Biochemist: The site on this Brassica Bet v I/Major latex protein domain-containing protein mixes greasy and aromatic side chains with lysines and glutamates. How does a 64-residue minibinder cover the nonpolar surface while accommodating those charges?

The target is: MGLSGVLHVEVEVKSPAEKFWVALGDGSPLVKVSAERIETVDLENKSMTYSIIGGEMLEYYKTFKGTITVTPKGGGSILKWSAEFEKTGHEIEDPHVIKDFAVKNFKEIDEYLLKQSSV

The starting binder is: MTVEEIVEKLFEELREYMREVIEEYPDKELSEEIVREFRNVRVKYYQAFEVYLALKKAEKEEEQ

Predicted starting complex, target first:
């Protein structure tokens, strides 16, 4: 059954990778959010993988696992987001809308970090 | 309102929430509190996606 899929996107942002990584909070064991389970964290490469473990999303996706990687590029960064998922049924669409939300979220964080730097 | 319009309105409310949180914590250094709120916003985006999926399912059922 072809219920499994993968999505990915890359977003170029202006903030340095070290600062953006801290802002994401994914490398800190003290920052917890109940709907996510952190699966792996690679502090050296600024990459983390999380699973969605709660909420109505699980009625549509049996599994949903995201990976965020922050890579330096010049004075800014490349944000890579990918998701691996398994749908509960063939009628379920691929989760492109959440990919679009990830892009918007990364840009909003970048805007905040840039304002903080220029003040 | 269409499903897409409803979801865009929820997204705009989340953006406004994020601005309010950031304005309450105007420190130059990132605090644990502000970083936690960035992650809370991510969870809220997933919740908005859940609303989108539920509305699309209901829309399909009415078209049959």
């Amino acid at each position: 059954m072809g219920l499994s899929g993968v999505l990915h996107v890359e977003v170029e942002v202006k903030s340095p990778a070290e600062k953006f990584w801290v802002a994401l909070g994914d490398g800190s064991p003290l920052v917890k959010v109940s709907a996510e389970r952190i699966e792996t964290v690679d502090l050296e490469n600024k990459s983390m993988t999380y699973s969605i473990i709660g909420g109505e999303m699980l009625e549509y996706y049996k599994t949903f696992k995201g990976t965020i990687t922050v890579t330096p590029k010049g004075g800014g960064s490349i944000l890579k987001w990918s998701a691996e998922f398994e749908k509960t049924g063939h009628e379920i669409e691929d989760p492109h809308v959440i990919k679009d939300f990830a892009v918007k979220n990364f840009k909003e964080i970048d805007e905040y970090l840039l304002k903080q730097s220029s003040v | 309102m269409t499903v897409e319009e409803i979801v865009e309105k929820l997204f705009e409310e989340l953006r406004e929430y994020m601005r309010e949180v950031i304005e309450e914590y105007p420190d130059k250094e990132l605090s644990e509190e502000i970083v936690r709120e960035f992650r809370n916003v991510r969870v809220k985006y997933y919740q908005a996606f859940e609303v989108y999926l539920a509305l699309k399912k209901a829309e399909k059922e009415e078209e049959q």

Structural biologist: It lays its second helix along the site, with the first helix and connecting loop adding contacts. All structures and binding outcomes here come from computation, with nothing measured at the bench.

Biochemist: What does Y46H, in the binder's second helix, do?

Structural biologist: Predicted affinity is essentially unchanged. Tyrosine hydrogen-bonds to target Y50 and rests against Y50, I52 and I98. Histidine keeps the bond and trades I98 for M57, so a smaller polar ring seems adequate. The starting design remains the current lead.

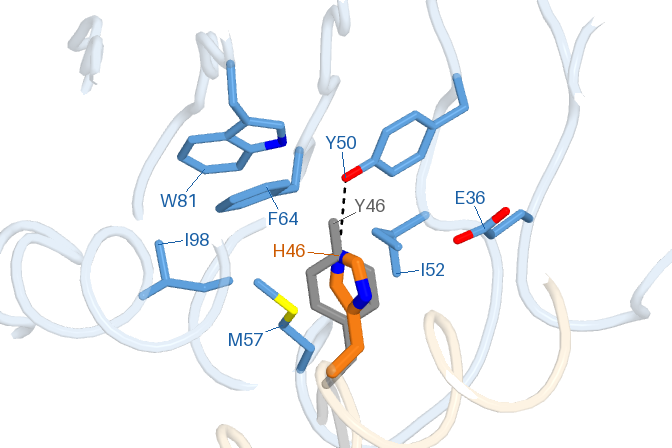
Y46H, with the old side chain gray, the new one orange and target residues, including Y50, I52, M57 and I98, blue. The close-ups each come from a single predicted structure, whose polar contacts are dashed; only those that persist from model to model count as bonds in the text.

Biochemist: How about R15T in the first helix with K60R in the second?

Structural biologist: The pair is predicted to bind better and becomes the current lead. R15 only grazes target E108, whereas threonine hydrogen-bonds to target K104, although binder E8 loses its salt bridge to that lysine. R60 lies against target E91, replacing the lysine's hydrogen bond to its backbone. A small hydroxyl may suit the neighborhood of K104 better than another positive charge, but either substitution could be responsible.

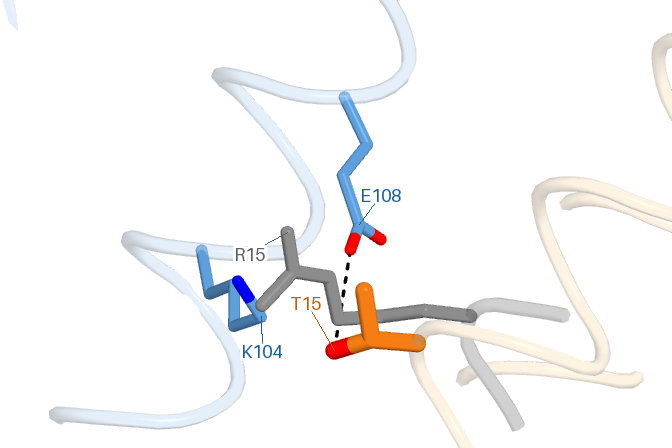
R15T with target K104 and E108.

Biochemist: And P26E in the loop with F38A in the second helix?

Structural biologist: Predicted affinity decreases sharply, and the binder has no reliable placement. In the current lead, P26 just brushes target Q116, while F38 nestles against target A23, I109 and Y112. Removing that ring plausibly leaves a hydrophobic gap, though the loop substitution may contribute.

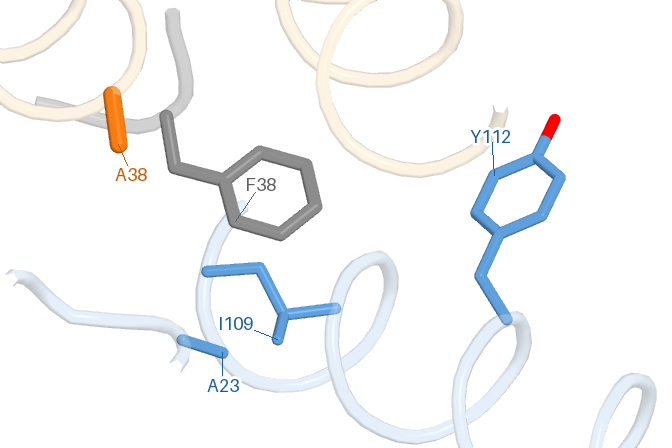
F38A with target A23, I109 and Y112.

Biochemist: What happens with L53P and R60L, both in the second helix?

Structural biologist: This variant scores far below the current lead in the predictions, with no trustworthy arrangement of the complex. L53 normally touches target Y60, and R60 touches target E91. Proline lacks the amide hydrogen needed within a helix, so I suspect distortion, but the two effects cannot be separated.

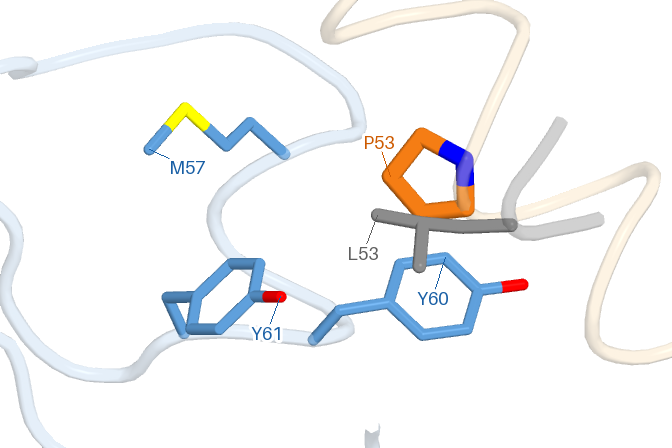
L53P with target M57, Y60 and Y61.

Biochemist: What about F38H alone?

Structural biologist: It is predicted to bind worse, and its position on the target is uncertain. Histidine retains a ring but brings polar nitrogens to where phenylalanine meets target A23, I109 and Y112. Taken with the alanine variant, this suggests a need for both bulk and hydrophobicity.

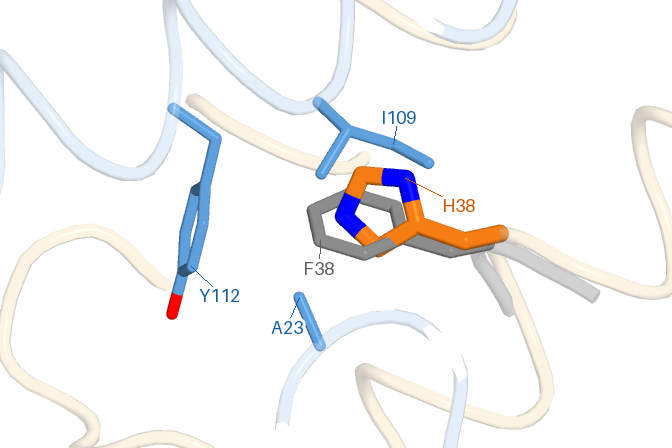
F38H with target A23, I109 and Y112.

Biochemist: In the loop, what do P26N and K28H do?

Structural biologist: Predicted binding stays about level, so the current lead stands. N26 skims target K115 and Q116, scarcely more than proline does. H28 keeps the lysine's backbone hydrogen bond to target Q116, adds one to Y112 and gives up contact with V119. Meanwhile binder Y25 loses its backbone bond to Y112, so the changes may cancel.

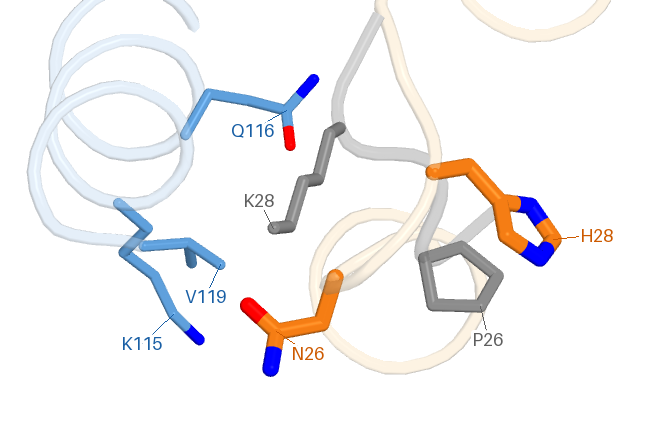
K28H and P26N with target K115, Q116 and V119.

Biochemist: And R39W, in the second helix?

Structural biologist: There is no appreciable change in predicted affinity, and it is not kept. Arginine forms salt bridges with target D26 and E36, hydrogen-bonds to the backbone of G25 and V31, and touches V31 and V33. Tryptophan instead leans on target V31 and M48. Nonpolar contact apparently compensates for the lost polar network.

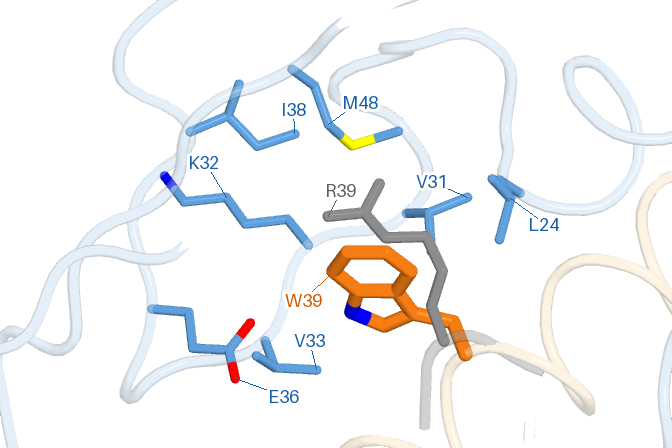
R39W with target residues including V31, V33, E36 and M48.

Biochemist: How does M18R in the first helix fare with A48W in the second?

Structural biologist: The variant is predicted to bind worse, without a dependable binding geometry. M18 ordinarily lies against target E108, and A48 against target F101. Arginine might be expected to pair with the glutamate, but nothing shows that it does. Tryptophan may be too bulky, though either substitution could be the cause.

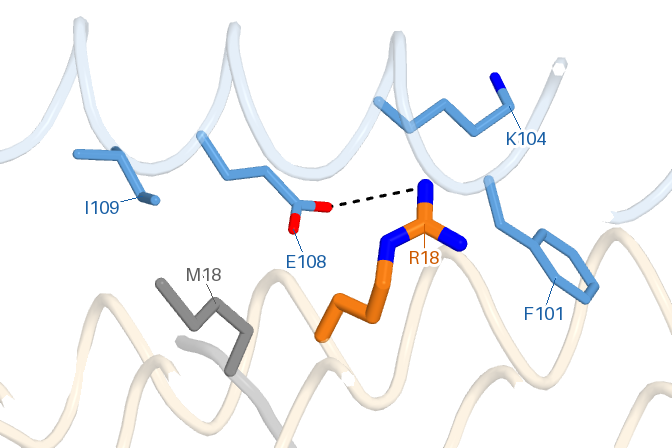
M18R with target F101, K104, E108 and I109.

Biochemist: What does Y45R do in the second helix?

Structural biologist: Predicted affinity increases, making this the current lead. Tyrosine contacts target F101 and N105 and hydrogen-bonds to E108. Arginine still lies along F101 but forms a salt bridge with E108. Its hydrocarbon stem and charged tip seem well matched to an aromatic ring beside an acid.

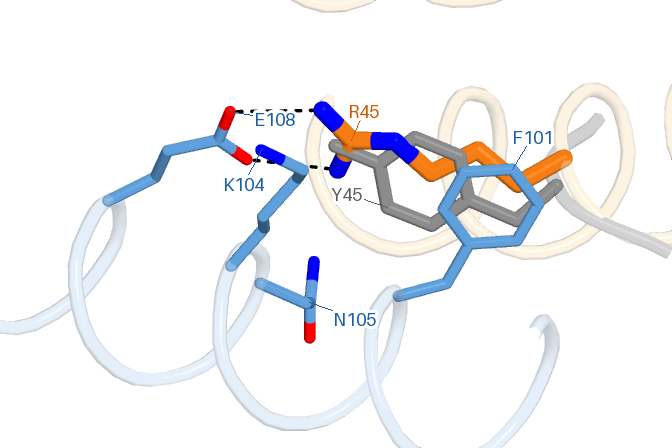
Y45R with target F101, K104, N105 and E108.

Biochemist: And reversing a loop charge with K28E?

Structural biologist: That scores above the current lead in the predictions and replaces it. Lysine and glutamate make the same backbone hydrogen bond to target Q116, so the contacts do not explain the gain.

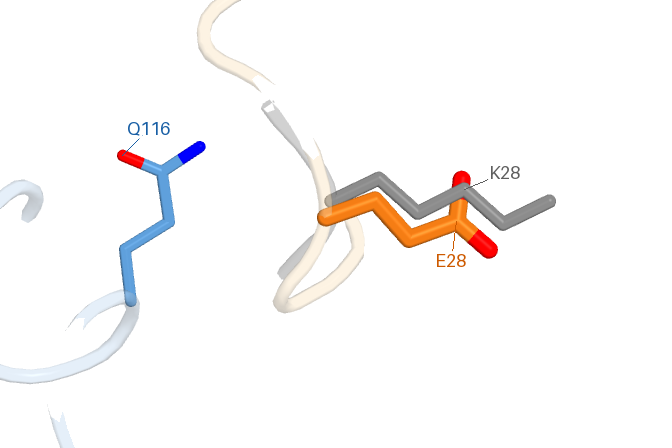
K28E with target Q116.

Biochemist: What about F11D in the first helix and A54R in the second?

Structural biologist: Together they are predicted to bind better, and both are carried forward. F11 touches target V97 and F101; aspartate gives up V97, stays against F101 and forms a salt bridge with K104. Position 54 exchanges a backbone hydrogen bond to target Y60 for a salt bridge with E56. Binder R39 loses its bridge to target D26, and R45 now sits near the like-charged target K104. The new charge pairs plausibly outweigh those costs, though neither is examined alone.

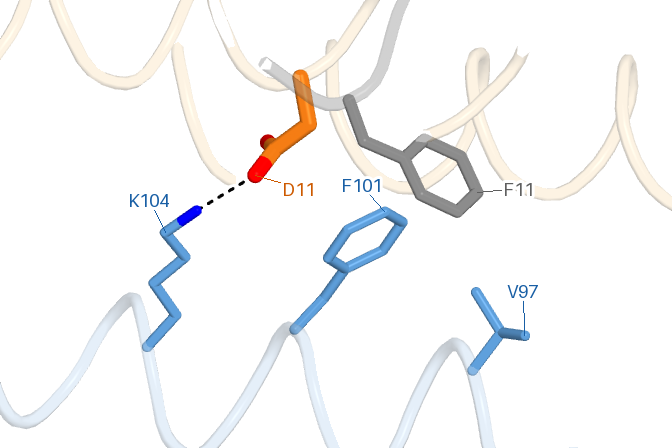
F11D with target V97, F101 and K104.

Biochemist: What comes of F49L with L53P?

Structural biologist: A large drop in predicted affinity, with no convincing docked structure. In the current lead, F49 fits among target M57, Y61, P95, V97 and I98, and L53 meets Y60 and Y61. Leucine may underfill the space around position 49. However, both variants carrying this proline fare very poorly, so helix disruption could be explanation enough.

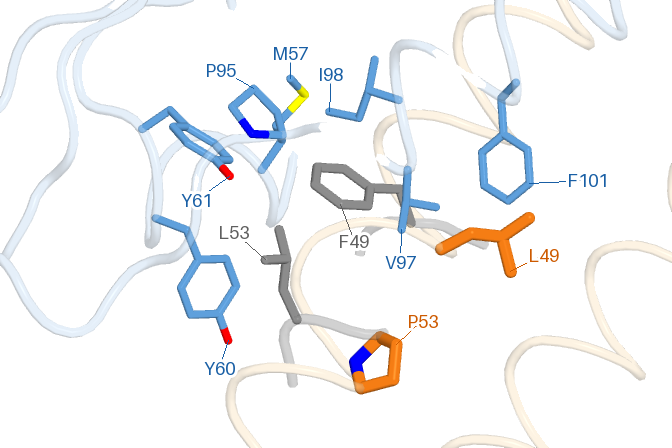
F49L and L53P with target M57, Y60, Y61, P95, V97, I98 and F101.

Biochemist: How about D27N in the loop and K57R in the second helix?

Structural biologist: The prediction is about even with the current lead, which stays. N27 preserves the backbone hydrogen bond to target Q116 and adds contact with Y112, K115 and Q116. R57 touches target Y60, as lysine does, and gains a salt bridge with E59. Binder Y25 loses contact with target Y112. Extra contacts evidently need not improve a design.

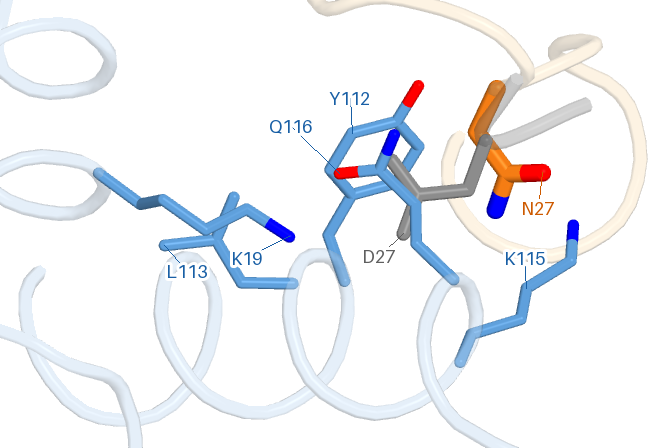
D27N with target residues including Y112, K115 and Q116.

Biochemist: And I34L with L53Y, both in the second helix?

Structural biologist: This variant is predicted to bind far worse. Residue 34 touches target Y112 either way. Y53 keeps the leucine's contact with target Y60 but leaves Y61, reaching I92 and E93 and hydrogen-bonding to the backbone of E91. Binder F49 loses target P95, Y52 loses its close contact with target E93, and T15 loses its bond to target K104. The larger ring may unsettle its neighbors, although I34L cannot be excluded.

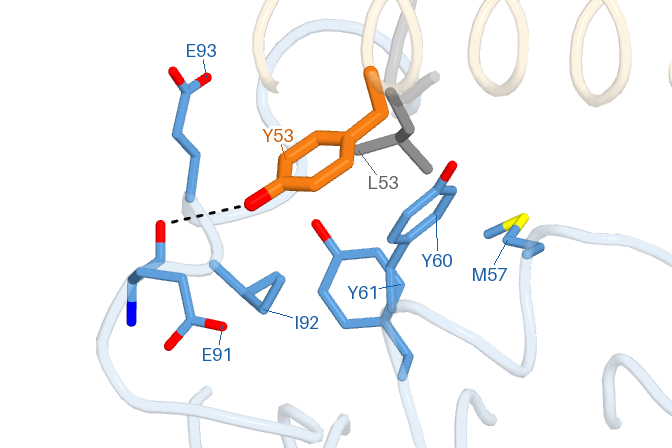
L53Y with target Y60, Y61, E91, I92 and E93.

Biochemist: What do R39F and A48I do in that same helix?

Structural biologist: Predicted affinity increases, and the variant becomes the current lead. By this stage R39 has no salt bridges and only touches target V31, as phenylalanine does. Isoleucine takes over the alanine's contact with target F101, and binder Y46 gains target F64. Fuller nonpolar coverage is a reasonable explanation, but neither substitution can take sole credit, and tryptophan at 39 made little difference earlier.

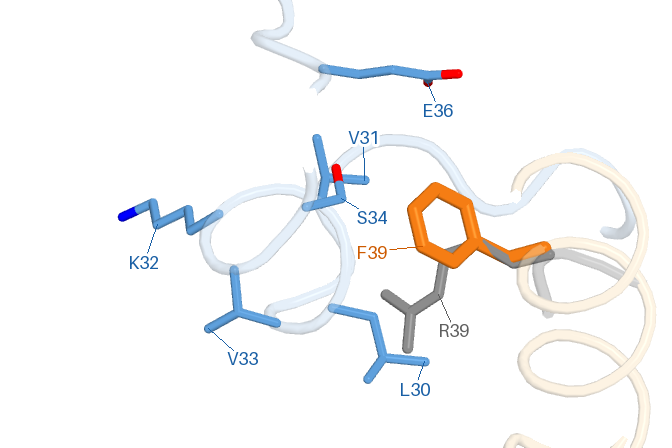
R39F with target residues including V31, V33 and E36.

Biochemist: What about E29P and L30P in the loop?

Structural biologist: They score far below the current lead in the predictions, and the binder cannot be placed with confidence. E29 normally makes a backbone hydrogen bond to target Q116, while binder L30 tucks against target V22, A23, Y112 and L113. Adjacent prolines could reshape the loop as well as remove that leucine's hydrophobic cover.

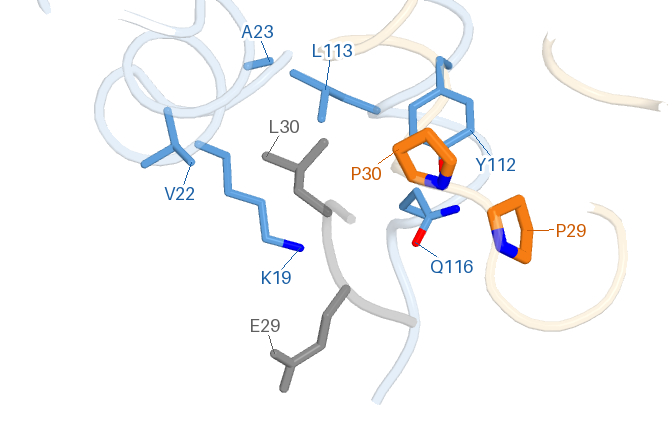
L30P and E29P, laid onto the earlier design's pose, with target K19, V22, A23, Y112, L113 and Q116.

Biochemist: Which design comes out best overall?

Structural biologist: The one carrying F11D, R15T, K28E, R39F, Y45R, A48I, A54R and K60R. It is predicted to bind far better than the start, with a confidently modelled interface.

Its sequence is: MTVEEIVEKLDEELTEYMREVIEEYPDEELSEEIVREFFNVRVKRYQIFEVYLRLKKAEREEEQ

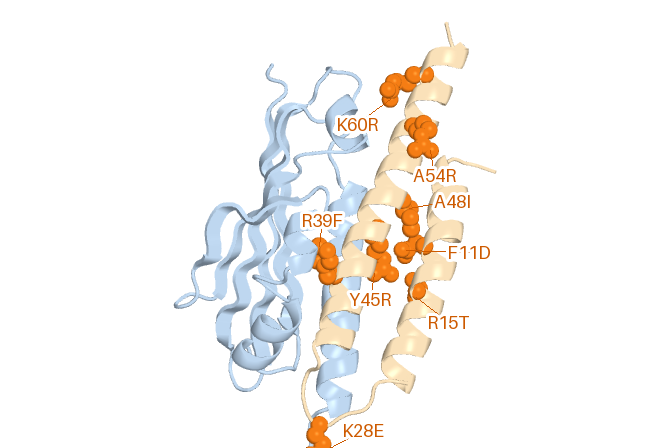
The final complex, with the target pale blue, the binder pale orange and side chains that differ from the start as orange spheres.

Biochemist: So what does this target want from a binder?

Structural biologist: The predictions favor hydrophobic side chains over its nonpolar patches. Binder L30, I34 and F38 gather around target Y112, while F49 and L53 cover the region around target M57, Y60, Y61 and I98. Position 38 has the most direct evidence, preferring phenylalanine to histidine. Position 46 accepts tyrosine or histidine bonded to target Y50, and nonpolar residues at 39 and 48 meet target V31 and F101 in the best design.

Around those patches, the predictions favor complementary polar groups: above all arginine at 45 for target E108 and, from paired substitutions, aspartate at 11 and threonine at 15 for target K104, and arginine at 54 for target E56. The loop holds target Q116 through backbone hydrogen bonds, with glutamate preferred to lysine at 28. They argue against small or polar residues at 38 and, with less certainty about which substitution is responsible, against proline or tyrosine at 53, prolines at 29 and 30, and arginine at 18 combined with tryptophan at 48.